# Edits to a minibinder against a DUF4406 protein

The target is a DUF4406 domain-containing protein from Ruminiclostridium.

Target sequence: MFNKKLVYVCSPVKGDIEENITRAKEYCKTVLIMGYIPIAPHVTFNGILNDKVQQERETALALGLELVKHCDEVWVFGNVISEGMQGEIELAKQIGIPVKTVLHTGGTEEAEQNNN

Starting binder sequence: MTEEEAKEILADVKYMLIFARKFPGVSIKMSVVRDAVRDRIQDRIDEARENGDEKKAKDLEKLRKKVLKVLDEESGVLKAEKKIEEMAKEVKQ

Predicted starting complex, target first:
């Protein structure tokens, strides 16, 4: 049975957009397997709002920030924190929403991958 | 709680650990898995109490304690996965 907790998926978009959206879908699956509800506006708006049109990009960013306010937690995926991700993280901290880093970065936890 | 219910919970935990271990690239942190397991079992505890089944709620609390202890004590996801599998076999005995 799923917990009703909403989890904001904070992950990169800019750069290799196609690969980043594919990865974001895997992050949504992670949230689902853990038993929570993923909120990922960058995945949802992909193909609906054009990130290369400034007004549409600004709309997507603002709506993402608005959605952070409605989530129970923010889960951060990825090694590099983009400017958009930084804004989401800073907002969550400001309003007291827990922020979790989900993935091991670098090779620090190789034993956990291989020996876990 | 029934034997089947205990096995279902342990199977869920095992699957979450397998998923975390096989995540492409790098692994998912054990703390994320542990918190999710705690919440999932807590939901079942809350449901049992809401239905007035205090015996089931107490059984679930004992299972939660055992499972979280494994996740807290084992040095990695694979070792935790194996221990959870052993616990599931003990329920069958």
């Amino acid at each position: 049975m799923f917990n009703k907790k909403l989890v904001y998926v904070c992950s990169p978009v800019k750069g290799d957009i196609e690969e980043n959206i594919t990865r974001a879908k895997e992050y949504c699956k992670t949230v689902l397997i853990m038993g929570y509800i993923p909120i990922a506006p960058h995945v949802t708006f992909n193909g609906i709002l054009n990130d290369k049109v400034q007004q549409e990009r600004e709309t997507a960013l603002a709506l993402g920030l608005e959605l952070v306010k409605h989530c129970d937690e923010v889960w951060v995926f990825g090694n590099v924190i983009s400017e958009g991700m930084q804004g989401e993280i800073e907002l969550a901290k400001q309003i007291g929403i827990p922020v979790k880093t989900v993935l091991h970065t670098g090779g620090t936890e190789e034993a956990e991958q291989n020996n876990n | 709680m029934t034997e089947e219910e205990a096995k279902e919970i342990l199977a869920d935990v095992k699957y979450m650990l397998i998923f975390a271990r096989k995540f492409p690239g790098v692994s998912i942190k054990m703390s994320v898995v542990r918190d999710a397991v705690r919440d999932r079992i807590q939901d079942r505890i809350d449901e049992a109490r809401e239905n007035g089944d205090e015996k089931k709620a107490k059984d679930l609390e004992k299972l939660r304690k055992k499972v979280l202890k494994v996740l807290d004590e084992e040095s990695g996801v694979l070792k935790a996965e194996k221990k959870i599998e052993e616990m599931a076999k003990e329920v069958k005995q």

All structures and outcomes described here were computed by a structural model and remain unverified by measurement.

## Round 1: S27D and V32E

Carrying S27D and V32E, the complex appeared far less stable in the model than the baseline, the starting design. Binder strand residue S27 had paired backbones with target H104, and V32, in helix 2, had rested against target W75 and V102. No reliable pose emerged. Charge on that hydrophobic patch was a plausible cause, though neither edit was isolated.

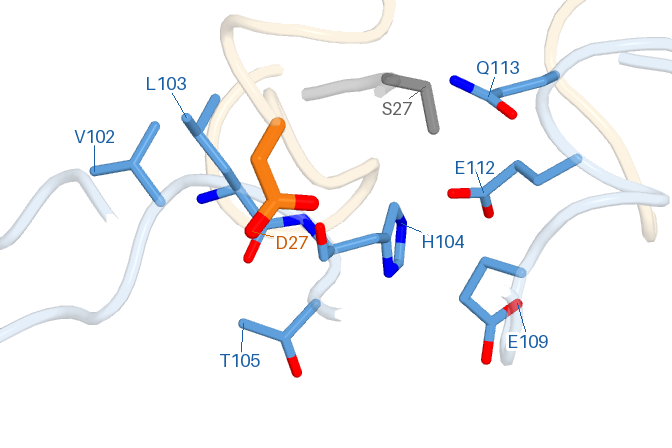
S27D overlaid on the baseline pose near target H104, with the old side chain gray, the new one orange and target residues blue. The close-ups each come from a single predicted structure, whose polar contacts are dashed; a bond that most other predictions lack is treated as absent in the text.

## Round 2: D39T

Per the model, D39T probably impaired recognition of the target. In helix 2, the aspartate had formed a salt bridge with target K5 and a hydrogen bond with target Y36. The variant could not be placed confidently, perhaps because neutral threonine cannot supply that charge pairing.

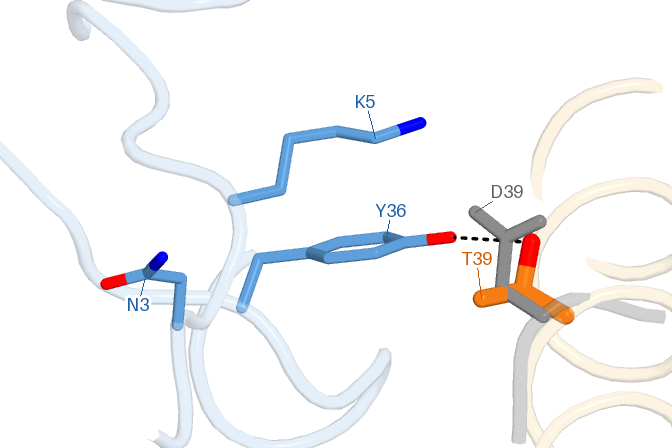
D39T with target N3, K5 and Y36.

## Round 3: Y15W and V26S

With Y15W and V26S in place, predicted binding was much worse. Binder Y15, in helix 1, had leaned on target I33, and strand residue V26 on target L103 and H104. The pose became uncertain. Tryptophan's bulk or serine's weaker nonpolar packing could have been responsible.

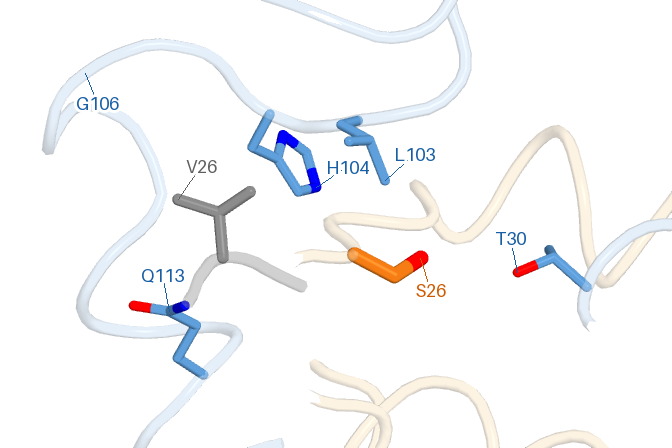
V26S overlaid on the baseline pose near target L103 and H104.

## Round 4: D39H and R40S

D39H and R40S likely made for a far looser binder, with no dependable pose. Together they removed the acid facing target K5 and the helix 2 arginine that had hydrogen-bonded to the backbone of target I33. Either loss could have mattered.

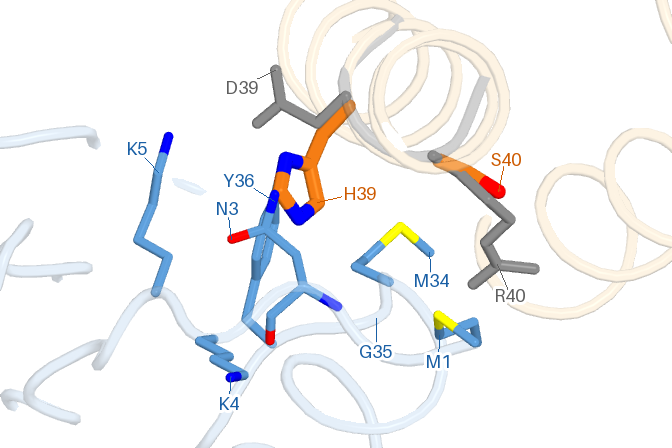
D39H and R40S overlaid on the baseline pose near target K5, M34 and Y36.

## Round 5: V32A and R40P

As a result of V32A and R40P, predicted affinity fell sharply, and the binding mode was unresolved. Alanine offered less surface to target W75 and V102. Proline could not replace arginine's hydrogen bond to target I33 and may also have distorted helix 2.

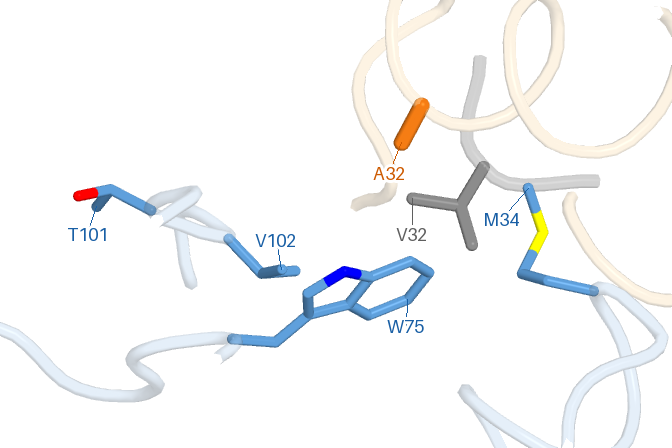
V32A with target M34, W75 and V102.

## Round 6: F23N and E47D

Once F23N and E47D were made, the binder was expected to grip more tightly, and both were carried forward. Loop residue F23 had lain against target E26, Y27 and L103, whereas asparagine only grazed target T30. In helix 2, E47D gave up a faint contact with target M1, while binder D43 gained a hydrogen bond to the backbone of target N3. These contacts did not clearly explain the gain.

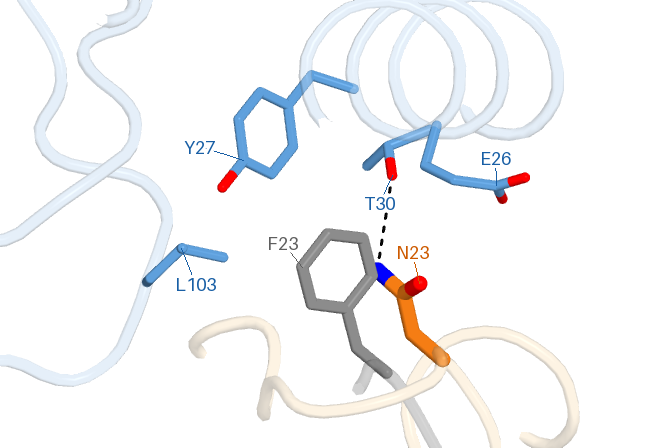
F23N with target E26, Y27, T30 and L103.

## Round 7: V26T and D39Y

Carrying V26T and D39Y, the modelled complex appeared less stable than the new baseline and adopted a different pose. Binder residue 26 traded packing on target L103 for a backbone hydrogen bond to target K29. Tyrosine abandoned target K5 and Y36 for M34, W75, K100 and V102, packing that apparently did not compensate for the original arrangement.

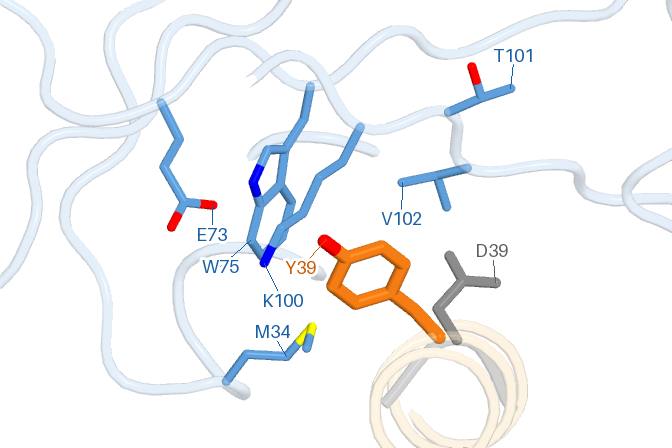
D39Y near target M34, W75, K100 and V102, with the old binder overlaid on the new pose.

## Round 8: M16A

The model suggested that M16A impaired recognition. The helix 1 methionine had packed against target M34, but alanine only brushed target I33 and M34, probably too short to fill the space. The pose shifted, and binder D43 lost its contacts with target N3.

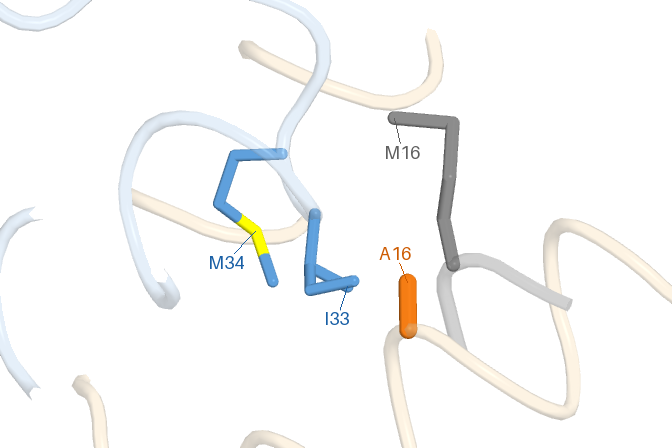
M16A with target I33 and M34.

## Round 9: E50L

With E50L, predicted binding was about the same, and the baseline stood. Neither side chain at this helix 2 position made lasting contact with the target. The pose shifted and binder D43 again left target N3, suggesting that this contact was dispensable.

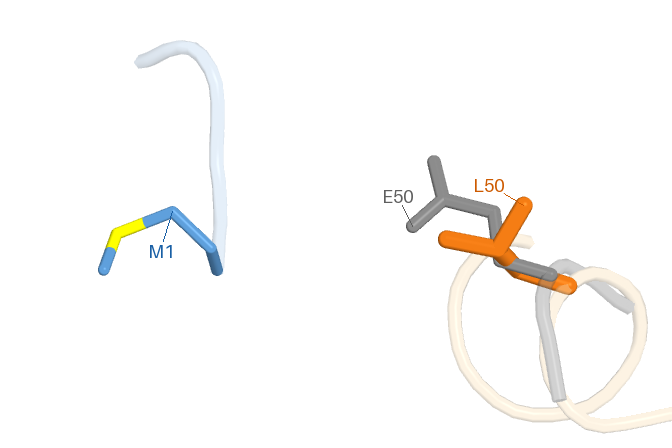
E50L with target M1.

## Round 10: F19E

F19E likely made a tighter binder and joined the baseline. In helix 1, phenylalanine had packed against target K29, T30 and I33. In a shifted pose, glutamate hydrogen-bonded to target T30 and packed against T30, I33 and M34, while binder M16 gained contact with target I33. Glutamate may have suited this mixed surface by combining a nonpolar stem with a polar tip.

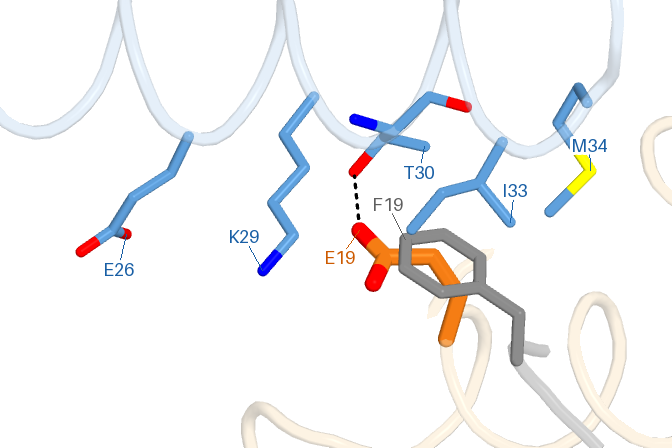
F19E with target K29, T30, I33 and M34.

## Round 11: P24M

P24M lowered predicted affinity steeply. Neither residue at this binder loop position touched the target consistently, so contacts offered no explanation. Proline's rigidity may have shaped the loop leading into the strand.

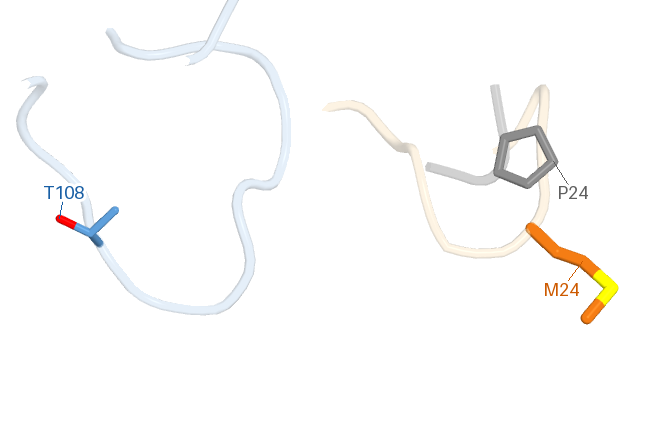
P24M with target T108.

## Round 12: N23E and G76T

With N23E and G76T, the binder was expected to hold on more tightly, and both edits entered the baseline. Binder loop residue 23, by then without steady contact, gained a salt bridge to target R23, and binder K22 gained a hydrogen bond to target T30. Some packing by binder M16, I28 and V33 was lost. Loop residue 76 made no lasting contact before or after, so the salt bridge was the likelier explanation, although it was not tested alone.

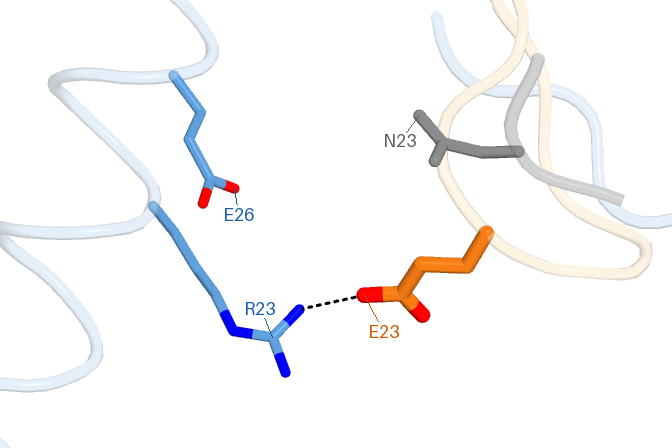
N23E with target R23 and E26.

## Round 13: K29P

Carrying K29P, the complex appeared far less stable in the model. Just after the binder strand, lysine had packed along target T101 to H104, hydrogen-bonded to the T101 backbone and paired backbones with V102. Proline, which lacks an amide hydrogen, merely skimmed target T101 and V102. The pose moved, and polar contacts from binder E19, K22 and E23 were lost too.

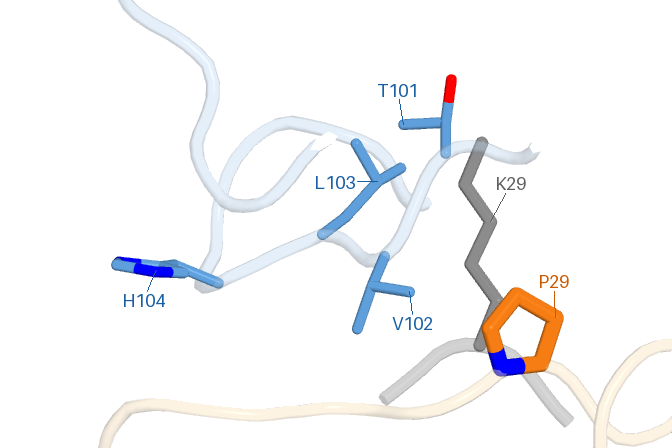
K29P with target T101 to H104.

## Round 14: K29S and E74D

Per the model, K29S with E74D probably weakened recognition. In a shifted pose, serine kept the backbone pairing with target V102 but lost lysine's other contacts, and binder V32 left target V102. Binder loop residue 74 had no steady contact in either form. The milder setback than with proline suggested that both backbone and side chain mattered at position 29.

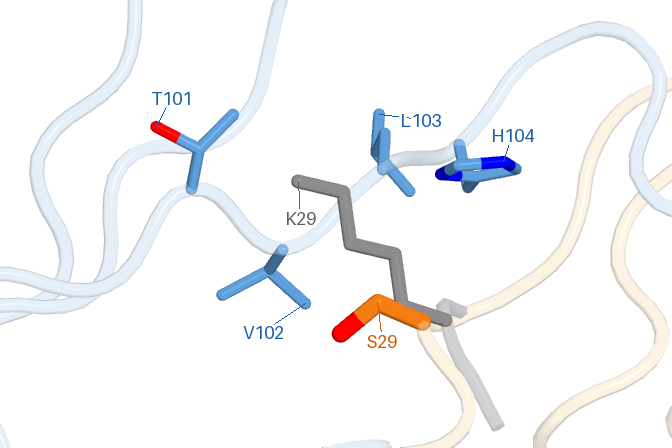
K29S with target T101 to H104.

## Round 15: E23D and A36L

With E23D and A36L, predicted binding was far worse, and no trustworthy pose remained. The shorter aspartate may have fallen short of target R23. Alternatively, leucine may have crowded target M34 and Y36, where the helix 2 alanine had nestled.

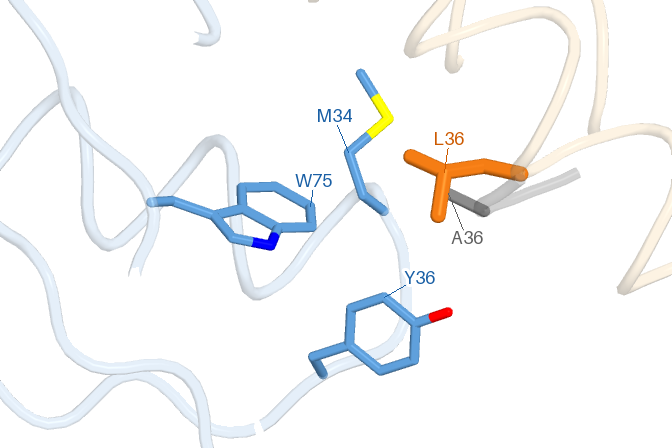
A36L with target M34, Y36 and W75.

## Round 16: V26R and D35F

V26R and D35F likely loosened binding greatly, leaving the pose undetermined. A long, charged side chain replaced the strand valine that now rested on target T105, and helix 2 lost the acid that had paired with target K100. Their effects could not be separated.

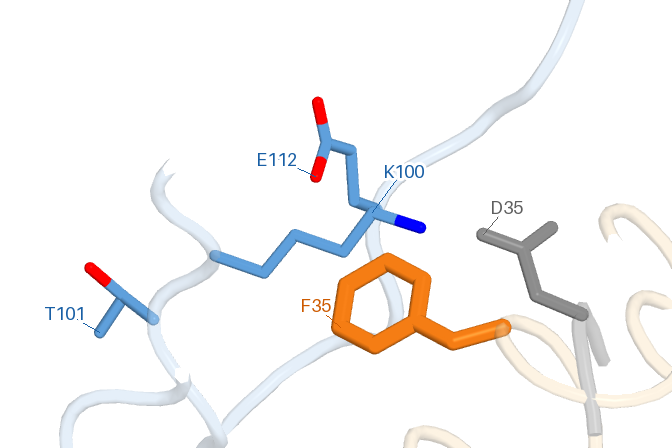
D35F with target K100, T101 and E112.

## Round 17: G25K

As a result of G25K, computed affinity dropped sharply. This binder loop position kept its backbone hydrogen bond to target G106, although binder K22 lost its bond to target T30. That seemed too little to explain the drop, and the loop may have needed glycine's conformational freedom.

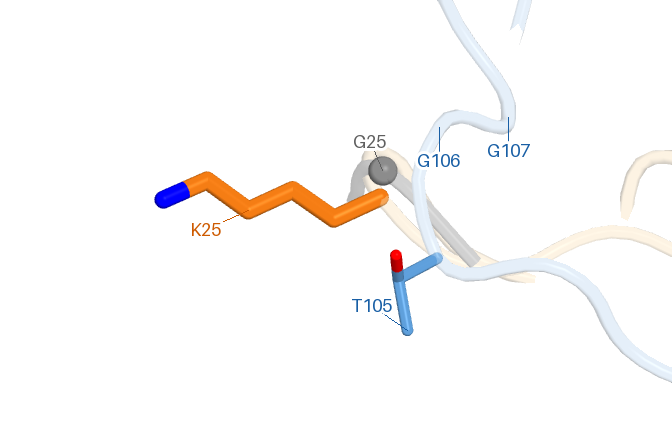
G25K with target T105, G106 and G107.

## The final design

The best design came from round 12 and carried F19E, F23E (by way of asparagine), E47D and G76T. It was predicted to bind far better than the start, with a confidently modelled interface.

Final binder sequence: MTEEEAKEILADVKYMLIEARKEPGVSIKMSVVRDAVRDRIQDRIDDARENGDEKKAKDLEKLRKKVLKVLDEESTVLKAEKKIEEMAKEVKQ

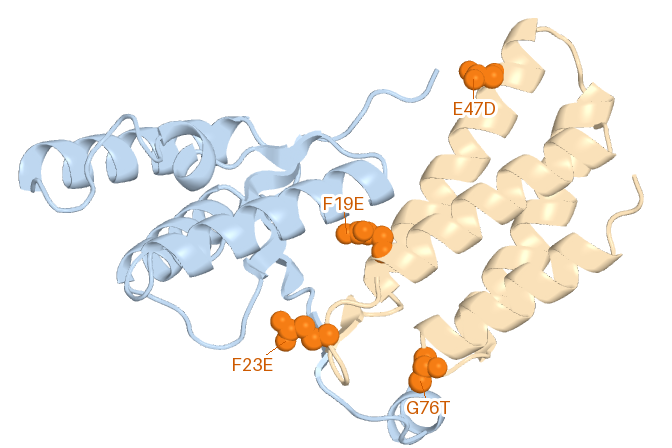
The final complex, with the target pale blue, the binder pale orange and side chains that differ from the start as orange spheres.

## What the predictions favored

The predictions favored backbone pairing from binder G25, S27 and K29 to target G106, H104 and V102, with lysine's long side chain lying alongside. They also favored acids at binder 19, facing target T30, and 39, facing target K5 and Y36. Support came only from paired edits for glutamate at binder 23 against target R23, aspartate at 35 against target K100, and arginine at 40 against the target I33 backbone.

Nonpolar packing came from binder M16 on target M34 and, with less direct evidence, Y15 on target I33, V26 on target T105, V32 on target W75 and V102, and a small A36 against target M34 and Y36.

The model disfavored replacing binder P24 or G25, putting proline at 29, shortening M16 and removing the charge at 39. Aromatic bulk at 19 and 23 proved unnecessary in the predictions, which preferred polar partners for the target helix bearing R23 and T30.